# Side-chain choices for a minibinder against CheW

A histidine sits in a proline-bearing loop of the Bacillota chemotaxis protein CheW, at one edge of the site covered by an 82-residue helical minibinder. The rest of the site runs across strands with nonpolar side chains and out to several charged residues. All structures and outcomes here come from computational prediction, and none has been measured in the laboratory.

Target sequence: MTLDTANQYVEFGMGQEQYAIPIQDIHEIIRVQEITRLPHTPAFVEGVINLRGKIVPVISLRKRFGFEDIPLTKRTRIIVINRQDEKVGVLVDHVNKVVRIHDMQAPPERLGTLNGTFFEGIGKSDNGLVSVLKLEHLFEEAGS

Starting binder: SPNERVLVIYKDRLIVALKSAVEETIKEYENNPDVELTKKEVLEKVLEKGDLKALYRVLKGYMSKEDFEKMIEEVKEEVLNQ

## Trial 1: V46->N

V46->N, in the binder's second helix, is predicted to be harmful. The valine rests against CheW I55, whereas the asparagine variant cannot be placed on the target with confidence. A polar amide is probably a poor partner for that isoleucine.

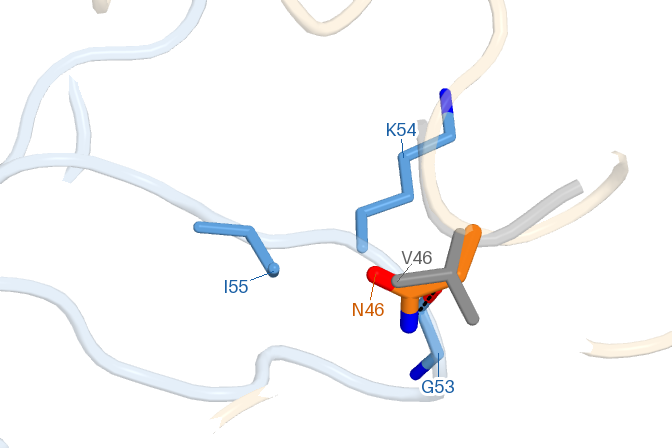
V46->N beside CheW G53, K54 and I55, with the old side chain gray, the new one orange and target residues blue. The close-ups each come from a single predicted structure, whose polar contacts are dashed; the text counts only contacts that most of the models share.

## Trial 2: V46->Y

V46->Y also scores below the starting design. No reliable complex emerges to show what becomes of the contact with CheW I55. Together, the two mutations suggest a preference for a compact, nonpolar side chain.

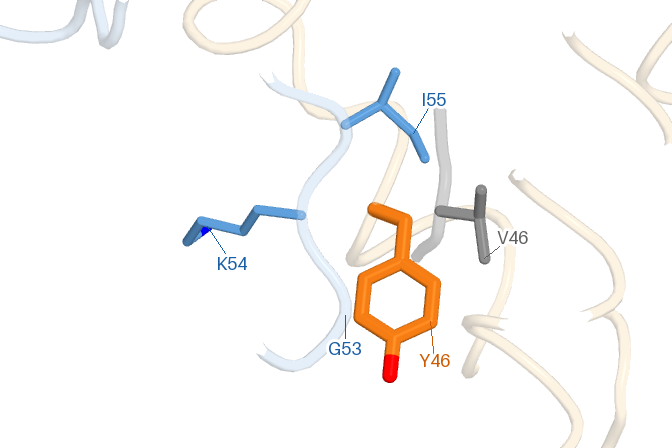
V46->Y near CheW G53, K54 and I55.

## Trial 3: V58->S

V58->S, in the third helix, comes out behind in the prediction. Valine lies against CheW V45 and P57, and with serine the binding mode is uncertain. A small hydroxyl side chain likely covers this greasy patch poorly.

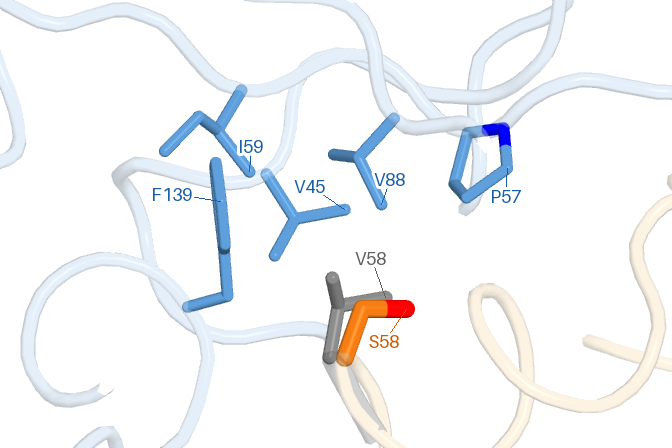
V58->S with CheW V45, P57, I59, V88 and F139.

## Trial 4: Y10->I

Y10->I, in the first helix, is expected to enhance affinity greatly, and this design becomes the running best. Tyrosine leans on CheW H40, while isoleucine only grazes CheW L38, P39 and T41.

The neighbours change too. Binder V6 now meets CheW H40, binder I9 meets CheW P39, and binder R13 moves its hydrogen bond from CheW H40 to the backbone of CheW R37. Binder T25 loses its packing against CheW N50 and G53. The gain may come from the helix settling differently along the loop once the bulky ring is gone.

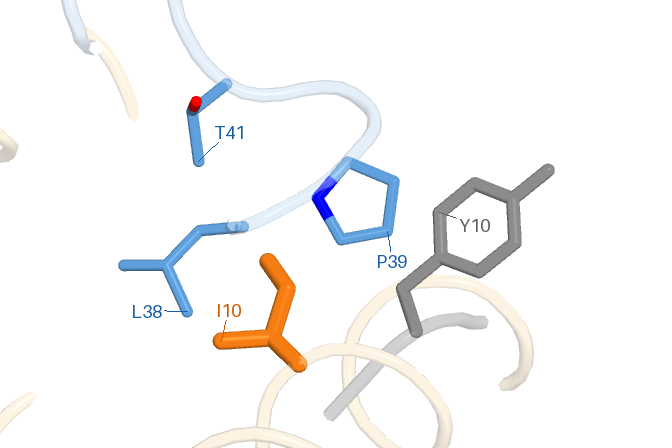
Y10->I near CheW L38, P39 and T41, with the old binder overlaid on the new pose.

## Trial 5: A54->M

A54->M, in the third helix, scores far below the running best. Alanine sits against CheW P57 and E86. Methionine keeps both and reaches CheW K87, V88 and F139, but binder L18 loses CheW I55. The longer side chain may gain its contacts by disturbing the fit of the helices around it.

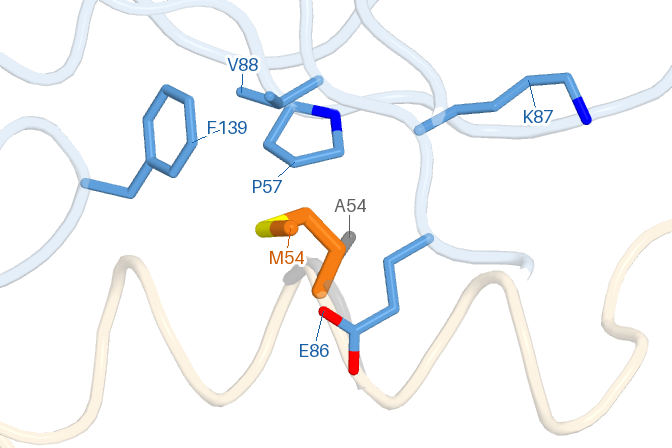
A54->M among CheW P57, E86, K87, V88 and F139.

## Trial 6: A54->K

A54->K is predicted to be very harmful. The variant has no dependable pose, although the alanine it replaces touches the acidic CheW E86. Length is plausibly the problem again, with the added cost of bringing a charge up against CheW P57.

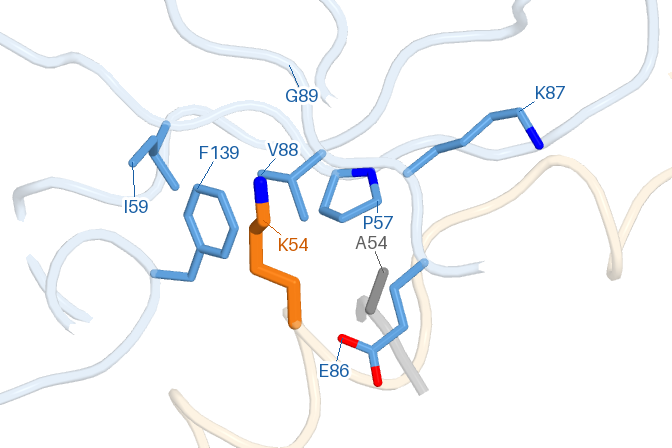
A54->K overlaid on the earlier pose, near CheW P57, E86, K87 and F139.

## Trial 7: L55->K

With L55->K, also in the third helix, the design falls far behind in the prediction. Leucine makes only glancing contact with CheW L38, V48 and P57, yet lysine leaves the complex unresolved. A charge may be unwelcome in these nonpolar surroundings, or the leucine may support the binder's own fold.

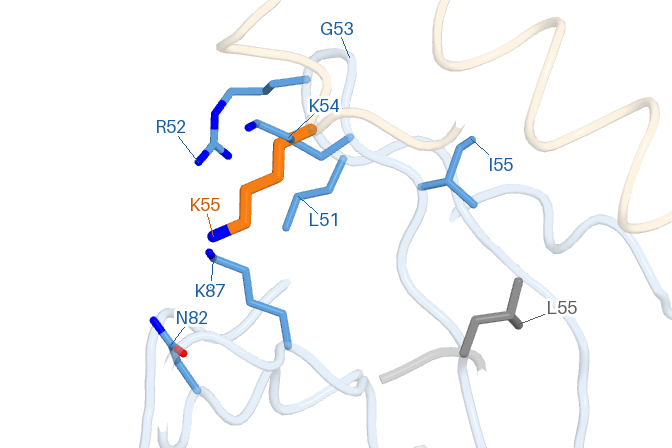
L55->K overlaid on the earlier pose, with CheW R52, K54, I55 and K87 among the residues drawn.

## Trial 8: T25->H/V58->N

T25->H/V58->N is expected to reduce affinity sharply. In the running best, binder T25 brushes CheW G53 and binder V58 presses on CheW P57 and I59. The double mutant has no trustworthy placement. A polar residue at binder position 58 is a reasonable suspect after trial 3, but the two effects cannot be separated.

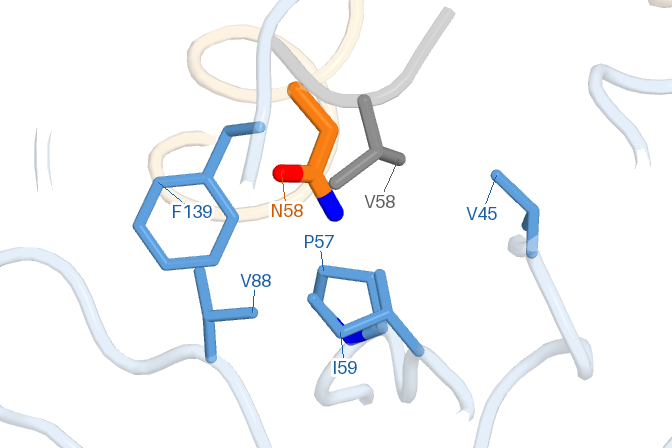
V58->N with CheW V45, P57, I59, V88 and F139.

## Trial 9: D51->L

D51->L, early in the third helix, scores far below the running best. Aspartate only skims CheW K54, I55 and D85, and the leucine variant cannot be positioned reliably. Such light contacts do not explain so large a loss.

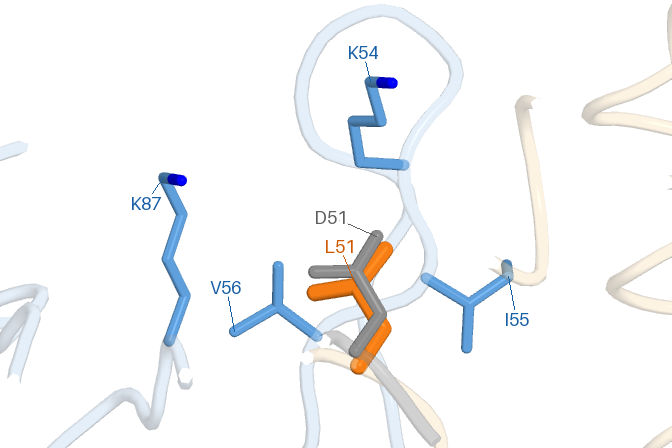
D51->L beside CheW K54, I55, V56 and K87.

## Trial 10: D51->S/K53->R

D51->S/K53->R comes out ahead in the prediction, and both mutations are carried forward. Serine forms a hydrogen bond to the backbone of CheW I55, which aspartate hardly reaches. Arginine keeps lysine's packing against CheW E86 and adds a salt bridge to it, plus a hydrogen bond to the backbone of CheW Q84.

Binder V46 also gains a backbone-to-backbone hydrogen bond with CheW I55. The small serine may let the binder approach that strand, while arginine's broad guanidinium group can serve several partners. Neither mutation is tested alone, so the credit belongs to the pair.

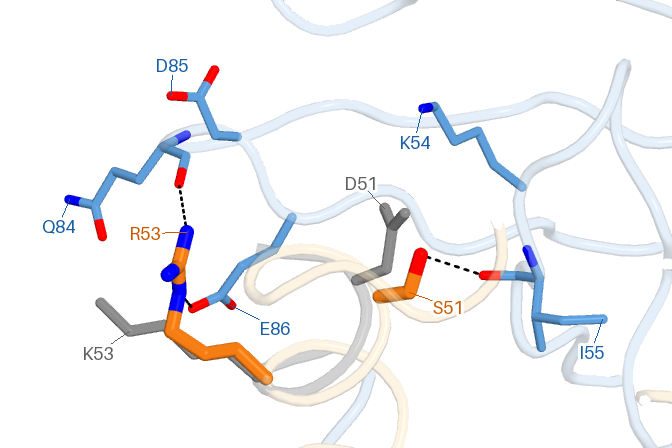
D51->S/K53->R with CheW K54, I55, Q84, D85 and E86.

## Trial 11: Y62->W

Y62->W, in the loop after the third helix, is predicted to be helpful and joins the running best. Both rings lie against CheW H40, T41 and P42, and both residues hydrogen-bond to that histidine's backbone. Binder I10 shifts from CheW T41 to L38 and P39, and binder I9 loses CheW H40. The larger indole may cover the loop more fully, though its unchanged partners leave the reason open.

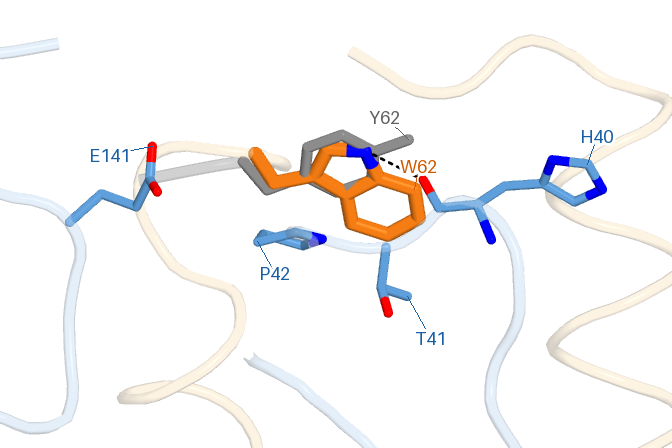
Y62->W near CheW H40, T41, P42 and E141.

## Trial 12: W62->P

A large drop in affinity is expected from W62->P. Proline retains only the contact with CheW P42, giving up the hydrogen bond and the packing against CheW H40 and T41. Binder I10 and V58 lose contacts as well. Proline has neither the reach nor the hydrogen-bond donor of the two aromatics, which probably accounts for the loss.

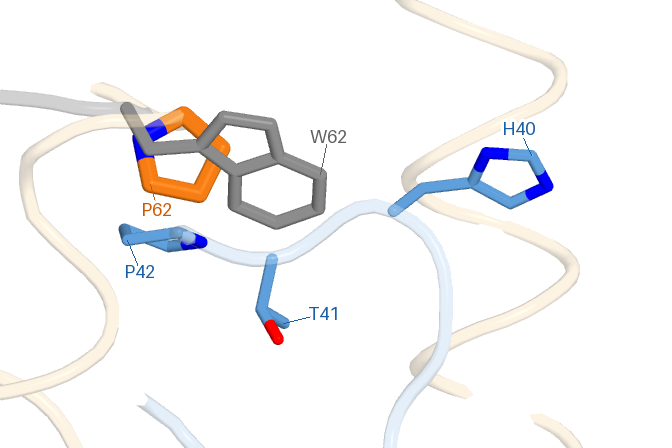
W62->P beside CheW H40, T41 and P42.

## Trial 13: K60->Q

K60->Q, in the same binder loop, is predicted to be harmless but no better, so the running best keeps lysine. The salt bridge with CheW E140 gives way to a faint touch from glutamine. That ion pair appears dispensable, as those exposed to water often are.

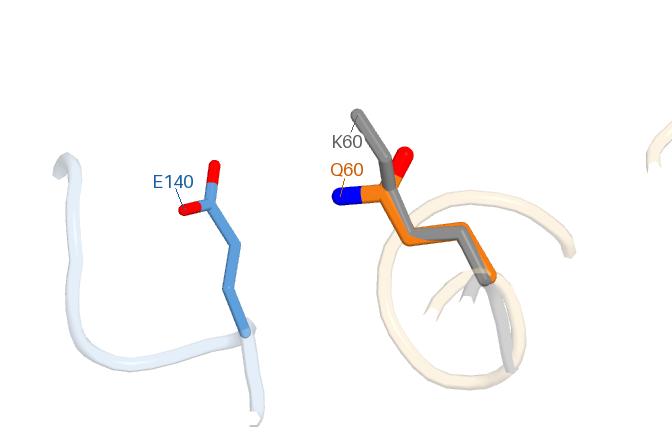
K60->Q opposite CheW E140.

## Trial 14: A54->F

A54->F comes out far behind in the prediction. The ring adds CheW I59, V88 and F139 to alanine's partners. Elsewhere, binder A21 and L47 pick up CheW I55 while binder V46 stops packing against it, and binder I10 loses CheW L38 and P39. As with methionine, extra bulk seems to push the interface into a less favorable arrangement.

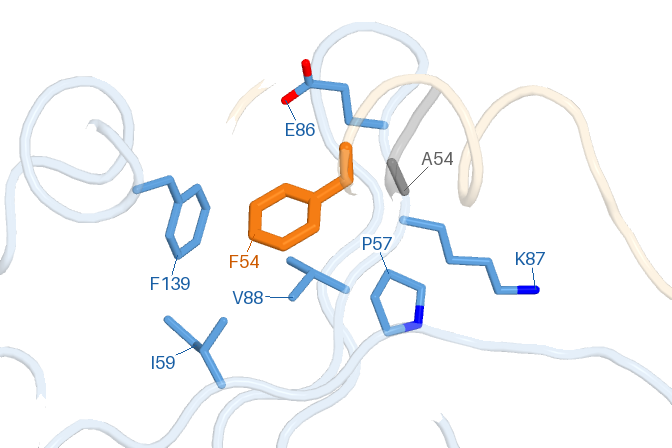
A54->F among CheW P57, I59, E86, V88 and F139.

## Trial 15: R13->W

R13->W, in the first helix, scores below the running best. Tryptophan still rests on CheW P39 but lacks arginine's hydrogen bond to the backbone of CheW R37. Binder I10 and L14 also lose packing, despite new contacts elsewhere. A flexible hydrogen-bond donor seems to suit this spot better than a rigid ring.

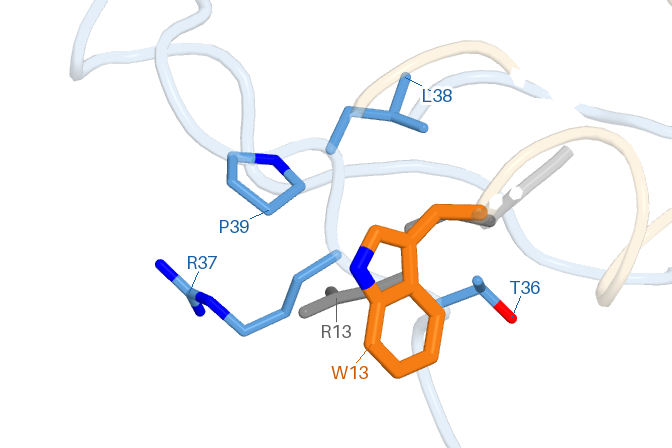
R13->W alongside CheW T36, R37, L38 and P39.

## Trial 16: E48->Y/A54->F

E48->Y/A54->F is predicted to be strongly harmful. Binder E48, in the loop before the third helix, forms a salt bridge with CheW K54 that tyrosine cannot make, and the variant yields no credible complex. Phenylalanine alone already causes a large loss, so the effect of the tyrosine is unknown.

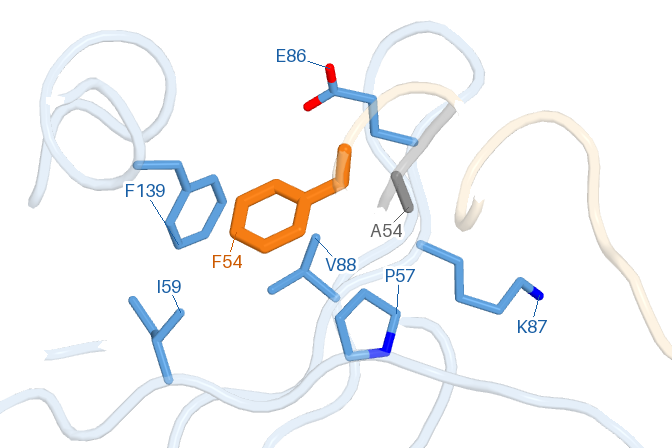
A54->F from the double mutant, with CheW P57, I59, E86, V88 and F139.

## Trial 17: I10->M/A17->E

I10->M/A17->E, both in the first helix, is expected to reduce affinity greatly. Methionine keeps isoleucine's contact with CheW L38 but loses CheW P39. Glutamate replaces alanine's packing against CheW T36 with a hydrogen bond. Farther away, binder V46 loses both its packing and its backbone bond with CheW I55. That loss may matter most, but it cannot be assigned to either mutation.

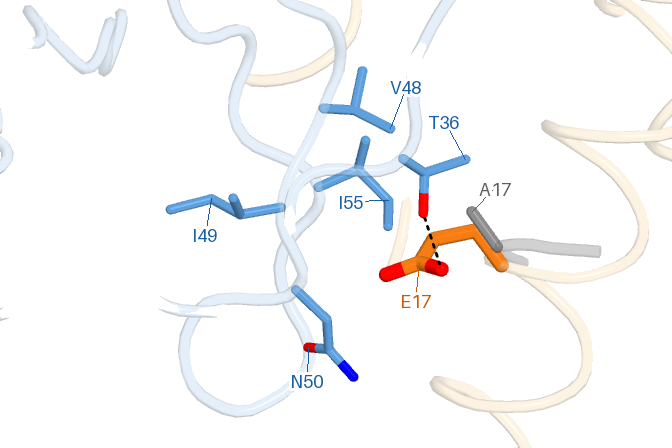
A17->E near CheW T36, V48, I49, N50 and I55.

## The best design and what CheW wants

The best design is that of trial 11, Y10->I/D51->S/K53->R/Y62->W. It scores far above the start, and its interface is predicted with confidence.

Final binder: SPNERVLVIIKDRLIVALKSAVEETIKEYENNPDVELTKKEVLEKVLEKGSLRALYRVLKGWMSKEDFEKMIEEVKEEVLNQ

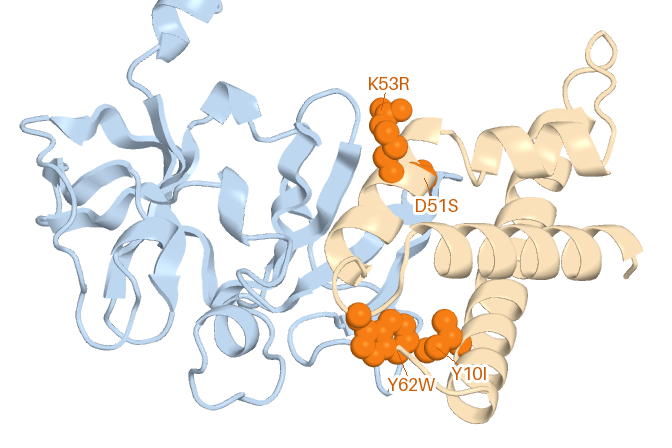
The final complex, with CheW pale blue, the binder pale orange and the side chains that differ from the start as orange spheres.

Along the CheW loop from R37 to P42, the predictions favor a binder with isoleucine over tyrosine at position 10, arginine over tryptophan at 13, and a large aromatic hydrogen-bond donor at 62, preferably tryptophan. Against the CheW strand bearing I55, P57 and I59, they favor compact nonpolar side chains, namely binder V46, A54 and V58, with binder L55 left in place. Binder S51 and R53 are favored as a pair, bonding to the target's backbone and to CheW E86, while binder position 60 tolerates losing its charge.

The predictions disfavor polar residues at binder positions 46 and 58, tyrosine at 46, leucine at 51, lysine at 55 and proline at 62. Most consistently, they disfavor bulk at binder position 54, where every larger side chain tried falls far behind, even when it touches more of CheW.